# Designing a minibinder against an Enterobacter tail fiber assembly protein

The target is a tail fiber assembly protein from Enterobacter, or possibly one domain of it.

Target sequence: MRKFFSNTTRSFYWEEDKEVFDALGTWPADAVTVSEADWQSYQGVAPQWKLPAVDDNGEMYWIDDPSVDISAAVLRCNTERRDELLRKITQRAFPLLAAAAMKAATDEQKAELKNLQAYAVKLLNMTDLAEPKPAWPQIID

Starting binder, 65 residues: RRRRLSPQNLHRIRLIRQLRRALREGDYSEEIVRKIREKIRRLKRELYYYMYENGDYDEDIIANL

A model of the two together, with the target as the first chain:
């Protein structure tokens, strides 16, 4: 059965359903026949910030989603990652802070605490969160 | 974290809602009504299948169809 793709709706259509969509007045005027291989390959979740598209020859590809402000999305995603990393190290650091405050921390625990604190400061002071590939701080073992 | 639905599954959901509205509000022949109901069944089957395959399964979305 022939399959079609519409750039207007960003979706697939089937030849057998044309009568139904014609009756509703919603069959897309720009439907283009696509291969079975492309139909299968483009069923999944799109790459980040992409939409499926078809060319005049019926060959499919991914395009940038014009509704996405990529710069803002990059900043938001990197900020969320930075904040998640801060939350994780806070959970690791709290027992060590408690042990140190009670003068019960081992030398190994004190070294771990200093490493977590240094890492947290590097995360807090990042200035490149708007960059697509920020320089993520590394924790020292 | 809520998974992002594929463009195709978003479209399937919109079509199901559109077709159900057409059945409630439209005046179509018995033949077209039968084809609409059959298409809704196929769309639901495809939606469940591809939500599972894509890892974007969402019980709240399914419950509201």
């Amino acid at each position: 059965m022939r399959k079609f793709f519409s750039n207007t709706t960003r979706s697939f259509y089937w030849e057998e359903d044309k009568e139904v969509f014609d009756a509703l007045g919603t069959w897309p005027a720009d439907a283009v026949t696509v291969s079975e291989a492309d139909w299968q390959s483009y069923q999944g979740v799109a790459p980040q910030w992409k939409l499926p598209a078809v060319d005049d020859n019926g060959e499919m590809y991914w395009i940038d989603d014009p509704s996405v402000d990529i710069s803002a999305a990059v900043l938001r995603c990197n900020t969320e990652r930075r904040d998640e990393l801060l939350r994780k190290i806070t959970q690791r650091a709290f027992p060590l802070l408690a042990a140190a405050a009670m003068k019960a921390a081992t030398d190994e625990q004190k070294a771990e605490l200093k490493n977590l604190q240094a890492y947290a400061v590097k995360l807090l002071n990042m200035t490149d969160l708007a960059e697509p590939k920020p320089a993520w701080p590394q924790i020292i073992d | 974290r809520r998974r992002r639905l594929s463009p195709q599954n978003l479209h399937r959901i919109r079509l199901i809602r559109q077709l159900r509205r057409a059945l409630r509000e439209g005046d179509y022949s018995e033949e077209i009504v039968r084809k609409i109901r059959e298409k809704i069944r196929r769309l639901k089957r495809e939606l469940y299948y591809y939500m599972y395959e894509n890892g974007d399964y969402d019980e709240d979305i399914i419950a509201n169809l």

The target site combines a strand (Arg10 to Trp14), a helical stretch with acidic Glu16, Asp17 and Glu19 beside hydrophobic Val20, Phe21, Ala23 and Leu24, and a patch around Gln43 and Val45. The binder meets it mainly with two helices. All structures and binding effects here are model predictions, and experiments might show otherwise.

Each trial makes substitutions in the current lead, initially the starting binder.

## Trial 1: Gln8 to Met, Tyr28 to Phe

With Gln8 to Met and Tyr28 to Phe, predicted affinity decreases. Met8, in the first helix, still touches target Phe12 and Gln43 but cannot make glutamine's hydrogen bonds to the Arg10 and Phe12 backbone. Loop residue Phe28 keeps target Leu24 and adds Ala23. Neither substitution can be blamed alone.

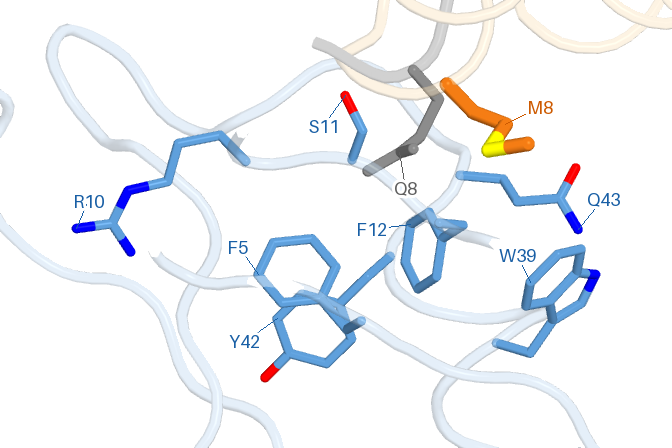
Gln8 to Met near target Arg10, Phe12 and Gln43, with the old side chain gray, the new one orange and target residues blue. Throughout, dashed lines are the polar contacts of just the one model drawn; the discussion ignores those that don't recur across predictions.

## Trial 2: Ser6 to Asp, Ile32 to Glu

Ser6 to Asp with Ile32 to Glu decreases predicted affinity sharply, leaving no reliable binding pose. In the lead, loop residue Ser6 rests on target Gly44 and Val45, and Ile32, in the second helix, on Glu19 and Ala23. A carboxylate beside Glu19 may be repelled.

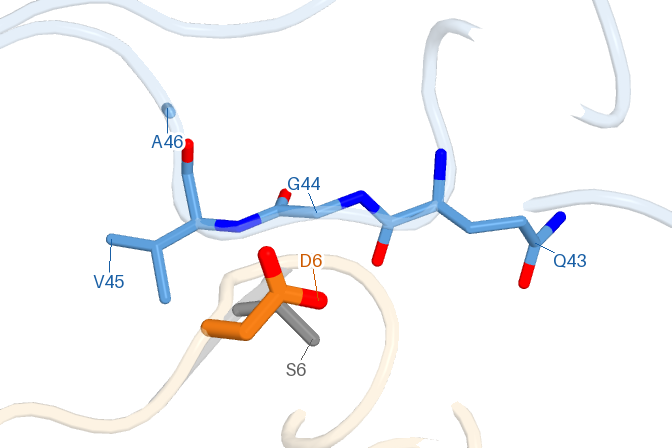
Ser6 to Asp, overlaid on the earlier pose, beside target Gly44 and Val45.

## Trial 3: Ala22 to Met, Glu46 to Arg

Predicted affinity decreases greatly with Ala22 to Met and Glu46 to Arg. The model cannot place this variant confidently. The lead's Ala22 sits against target Leu24, where a longer side chain may not fit, while its Glu46 only grazes Trp14.

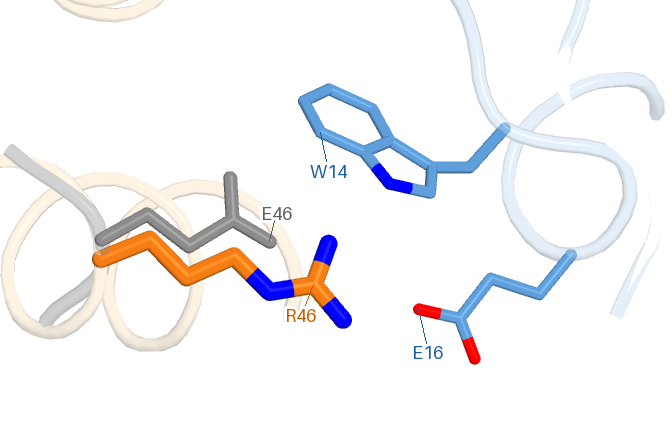
Glu46 to Arg near target Trp14 and Glu16.

## Trial 4: Arg12 to Gln, Glu46 to Ser

Changing Arg12 to Gln and Glu46 to Ser decreases predicted affinity. Both new side chains are shorter, and neither stays in contact with the target. Losing Arg12's hydrogen bond to target Gln43 may matter, though the bond from binder His11 to target Ser11 also disappears.

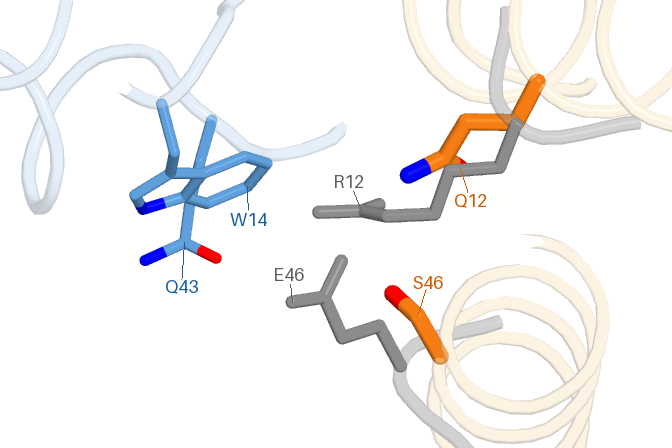
Arg12 to Gln and Glu46 to Ser, with target Trp14 and Gln43.

## Trial 5: Arg12 to Leu, Arg42 to Tyr

Arg12 to Leu and Arg42 to Tyr bring a large decrease in predicted affinity. No dependable pose emerges. Leucine cannot hydrogen-bond to target Gln43, and tyrosine cannot reproduce Arg42's salt bridges to Glu16 and Asp17. Both trials replacing Arg12 lose ground, though neither isolates it.

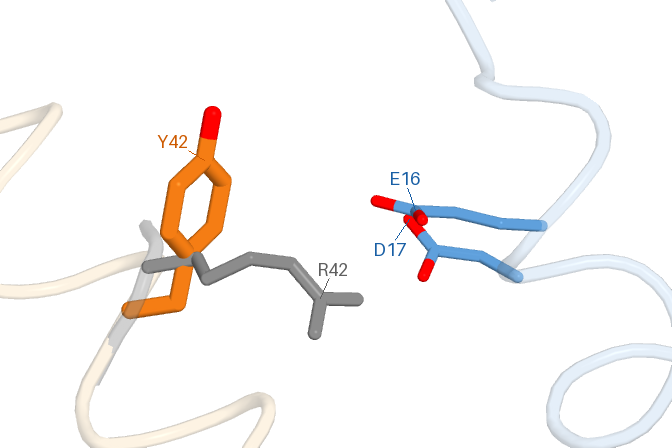
Arg42 to Tyr beside target Glu16 and Asp17.

## Trial 6: His11 to Asn, Lys39 to Leu

With His11 to Asn and Lys39 to Leu, predicted affinity increases. Asn11 trades histidine's hydrogen bond with target Ser11 for one to the Arg10 backbone, while binder Arg14 now bonds to Thr9 and Ser11. Leu39 gives up the salt bridge to target Asp17 but still lies against Asp17 and Phe21.

A compact amide may suit the strand, and leucine the aromatic ring, but their contributions cannot be separated. Both substitutions enter the current lead.

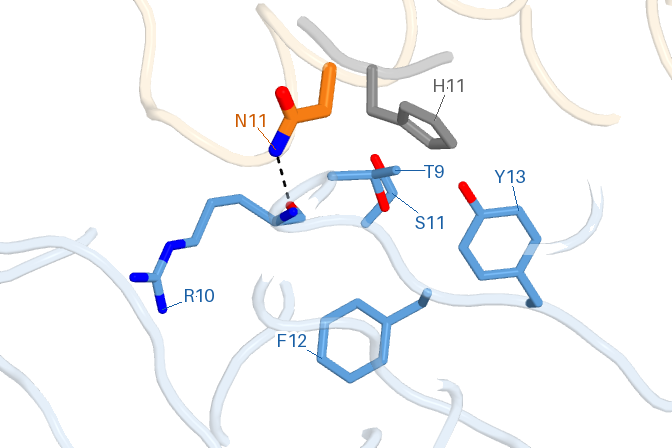
His11 to Asn along target Thr9 to Tyr13.

## Trial 7: Gln8 to Lys, Leu39 to Gly

Predicted affinity decreases steeply with Gln8 to Lys and Leu39 to Gly, and the pose becomes uncertain. In this lead, Gln8 bonds to the backbone of target Tyr42; lysine would bring positive charge near Arg10. Glycine removes the side chain covering target Phe21 and may also weaken the binder's helix.

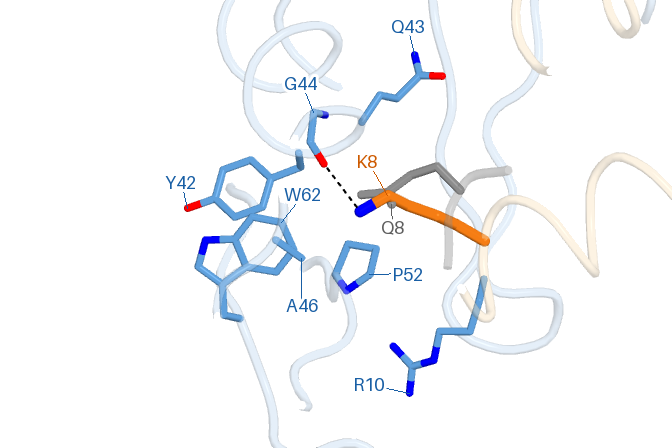
Gln8 to Lys near target Arg10, Tyr42 and Gln43.

## Trial 8: Leu15 to Thr, Ile36 to Met

Leu15 to Thr together with Ile36 to Met increases predicted affinity. The smaller Thr15 keeps contact with target Phe21, and flexible Met36 settles onto Val20, which isoleucine only brushed.

The binder also shifts: its Pro7 leaves target Ala46 and Pro52 for Arg10, Asn11 bonds to Tyr13, and Leu19 reaches Leu24. The gain may reflect this overall reseating. Both substitutions join the current lead.

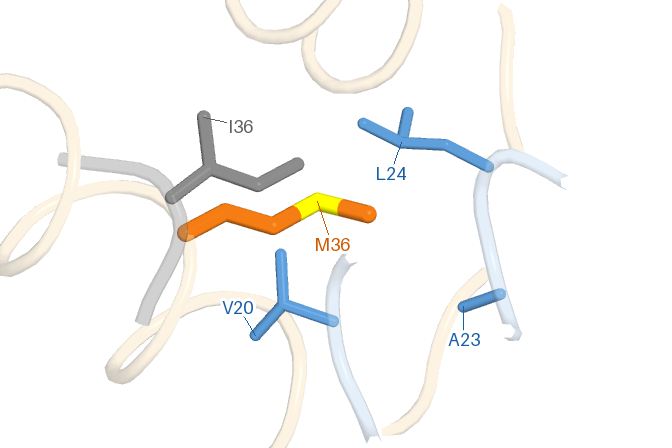
Ile36 to Met beside target Val20, Ala23 and Leu24.

## Trial 9: Arg14 to Lys, Arg42 to Lys

Replacing Arg14 and Arg42 with Lys leaves predicted affinity about the same. Binder position 14 loses only a marginal contact with target Thr9. Lys42 keeps the positive charge, the salt bridge to target Asp17 and the packing against Trp14. The lead stands.

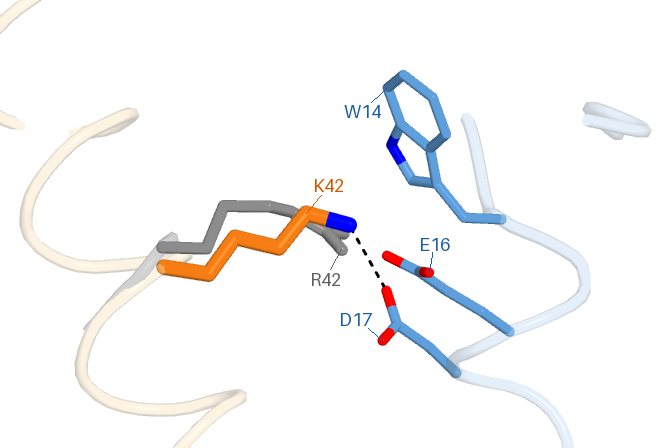
Arg42 to Lys near target Trp14, Glu16 and Asp17.

## Trial 10: Gln8 to Met, Tyr50 to Gln

Predicted affinity holds steady with Gln8 to Met and Tyr50 to Gln. Met8 exchanges a hydrogen bond to the target's Arg10 backbone for packing on Ser11 and Phe12. Gln50 loses tyrosine's hydrogen bond and close contact with target Gln43, while binder Asn54 moves onto Val45. Neither substitution is kept.

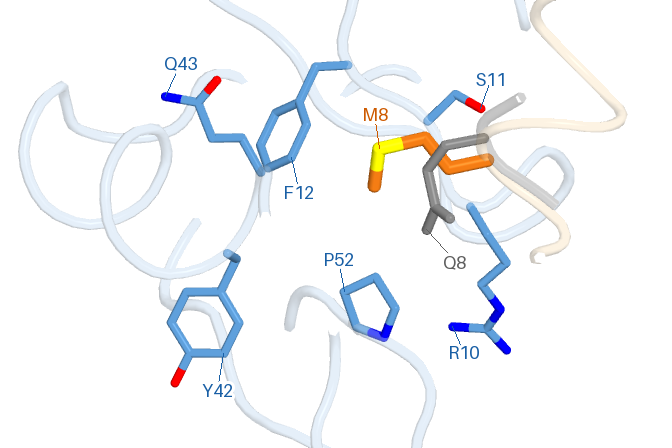
Gln8 to Met near target Arg10, Ser11 and Phe12.

## Trial 11: Ile32 to Leu, Tyr50 to Gln

Ile32 to Leu with Tyr50 to Gln makes little difference to predicted affinity. Leu32 stays against target Glu19 and adds Val20, while Gln50 again only skims Gln43. The lead remains, and its Tyr50 hydrogen bond appears dispensable.

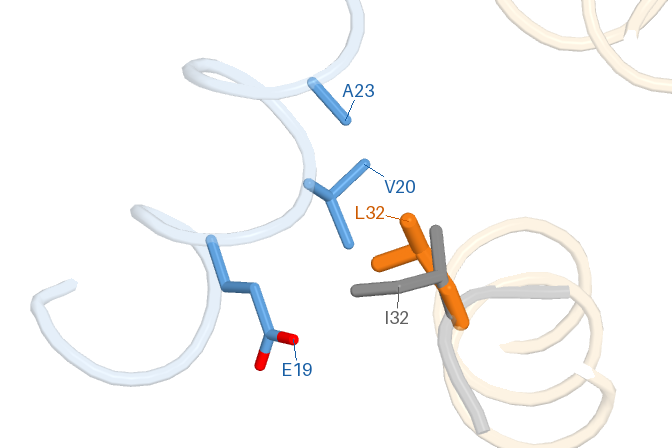
Ile32 to Leu beside target Glu19, Val20 and Ala23.

## Trial 12: Gln8 to Met, Ile32 to Leu

Combining Gln8 to Met and Ile32 to Leu leaves predicted affinity essentially unchanged. Met8 lies against target Ser11, Phe12 and Gln43 instead of bonding to Arg10, and Leu32 again reaches Val20. The extra hydrophobic contact brings no net gain, so the lead stays.

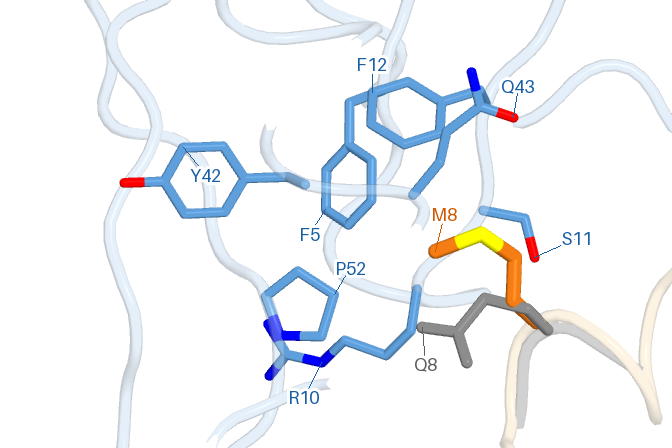
Gln8 to Met among target Ser11, Phe12 and Gln43.

## Trial 13: Tyr28 to Trp, Arg42 to Trp

With Tyr28 to Trp and Arg42 to Trp, predicted affinity hardly moves. Trp28 touches target Ala23 as tyrosine did. Trp42 loses both the Asp17 salt bridge and the contact with target Trp14, suggesting this lead can do without them. Neither substitution is adopted.

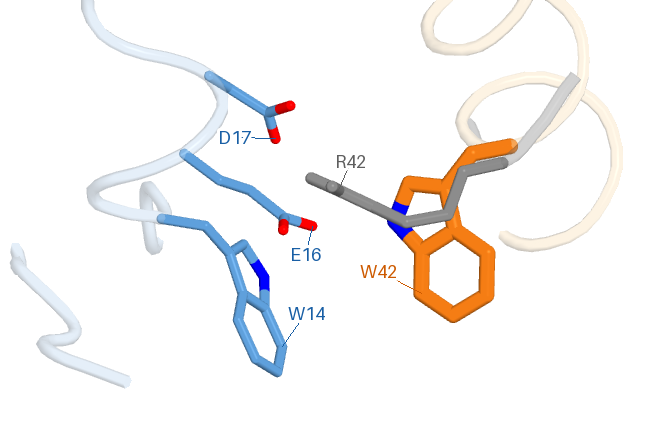
Arg42 to Trp near target Trp14, Glu16 and Asp17.

## Trial 14: Ala22 to Trp, Glu46 to Ile

Ala22 to Trp and Glu46 to Ile decrease predicted affinity substantially. Trp22 presses on target Leu24 and Ile46 on target Trp14, where the old residues made only glancing contact. Meanwhile, binder Asn11 loses Ser11 and Tyr13 and bonds to the Thr9 backbone instead. The added bulk may displace the first helix from its seat on the strand.

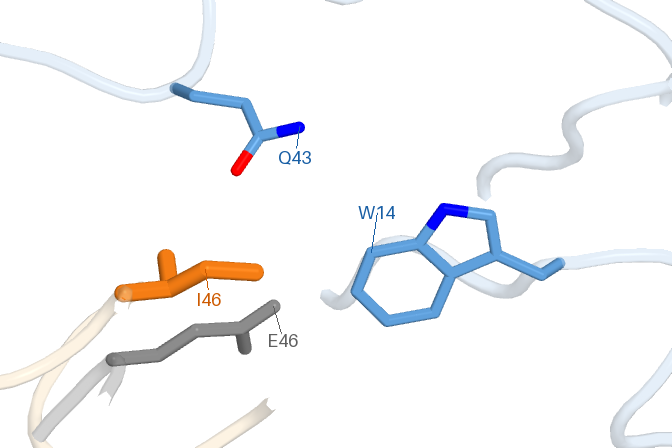
Glu46 to Ile with target Trp14 and Gln43.

## Trial 15: Glu53 to Asp, Asn54 to Lys

Predicted affinity is much the same after Glu53 to Asp and Asn54 to Lys. Late in the second helix, the shorter Asp53 withdraws from target Val45 and the longer Lys54 takes over, plausibly an even exchange. The lead is retained.

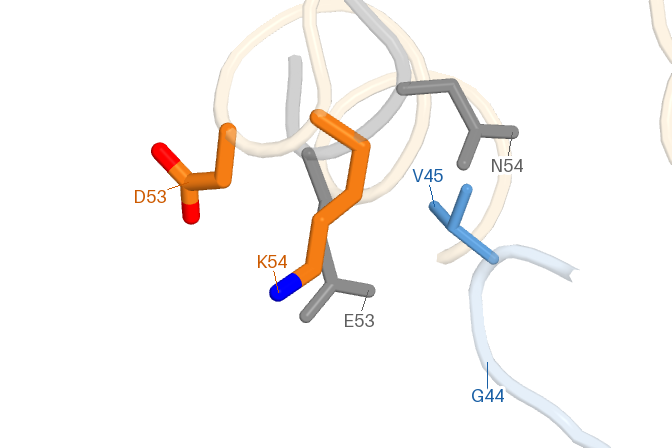
Glu53 to Asp and Asn54 to Lys beside target Gly44 and Val45.

## Trial 16: Gln8 to Met, Val33 to Ser

Gln8 to Met with Val33 to Ser has no clear effect on predicted affinity. Met8 again swaps the bond to target Arg10 for packing on Ser11 and Phe12, while binder position 33 has no lasting target contact either way. Binder Arg4 gains a salt bridge to target Asp65, but the lead is unchanged.

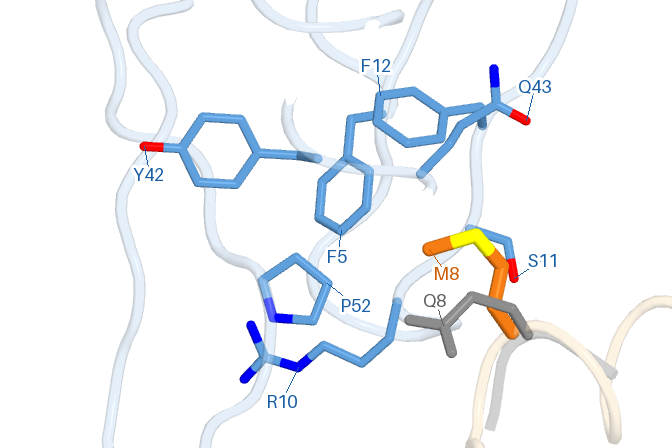
Gln8 to Met beside target Arg10, Ser11 and Phe12.

## Trial 17: Ile32 to Leu, Glu46 to Gln

Ile32 to Leu and Glu46 to Gln leave predicted affinity level. Leu32 adds target Val20 once more, and Gln46 drops a faint contact with Trp14. The acid at binder position 46 seems unnecessary, though neither change is carried forward.

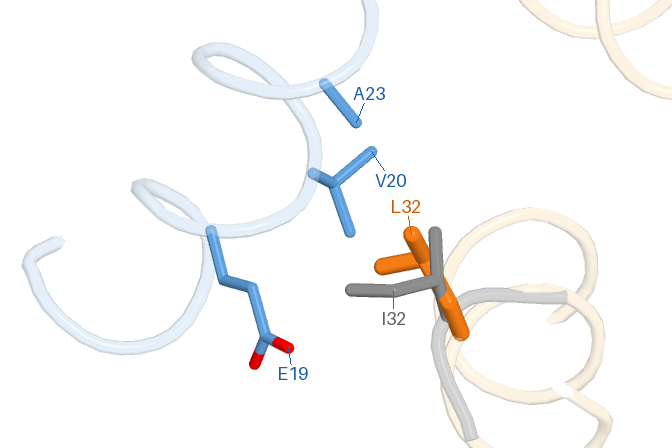
Ile32 to Leu near target Glu19, Val20 and Ala23.

## Trial 18: Leu19 to Met, Lys35 to Arg

With Leu19 to Met and Lys35 to Arg, predicted affinity stays comparable. Both preserve the original chemistry: Met19 still lies on target Leu24, and Arg35 keeps the Glu19 salt bridge and Val20 contact. The lead stands.

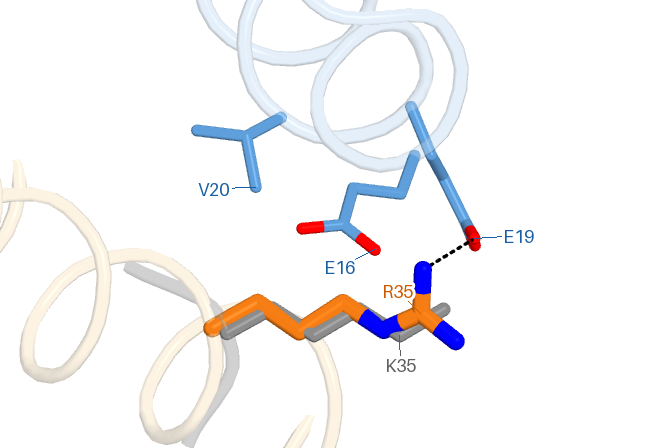
Lys35 to Arg near target Glu16, Glu19 and Val20.

## What the predictions favor

The best design comes from trial 8 and carries His11 to Asn, Leu15 to Thr, Ile36 to Met and Lys39 to Leu. Its predicted affinity is far above the start, and its interface is modelled with confidence.

Final sequence: RRRRLSPQNLNRIRTIRQLRRALREGDYSEEIVRKMRELIRRLKRELYYYMYENGDYDEDIIANL

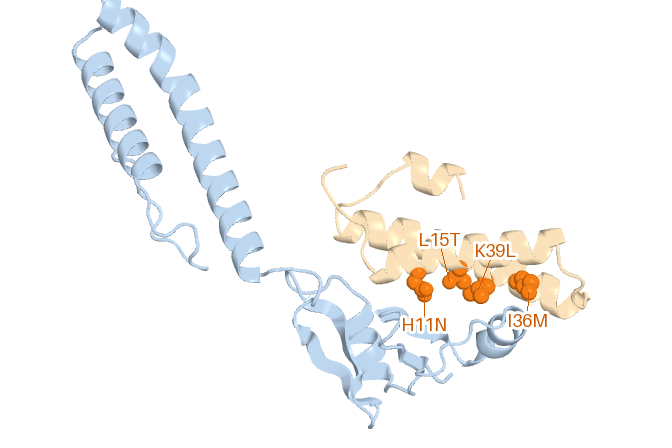
The final complex, with the target pale blue, the binder pale orange and side chains that differ from the start as orange spheres.

The predictions favor covering target Val20, Phe21 and Leu24 with moderately sized side chains: binder Thr15, Leu19, Met36 and Leu39. A small amide at binder position 11 suits hydrogen bonding to target Ser11 and Tyr13. Binder position 35 pairs with target Glu19 as Lys or Arg, and position 32 accepts Ile or Leu. In the final design, positions 8, 28, 42, 50, 53 and 54 tolerate some change.

The changes to avoid all come from paired substitutions, so blame is tentative. They are acids at binder positions 6 and 32, bulk at 22, Arg or Ile at 46, Lys at 8, Gly at 39, and replacement of Arg12. Added contact alone does not reliably increase predicted affinity; the models appear to favor side chains that let the binder sit against both the target's strand and its hydrophobic helix face.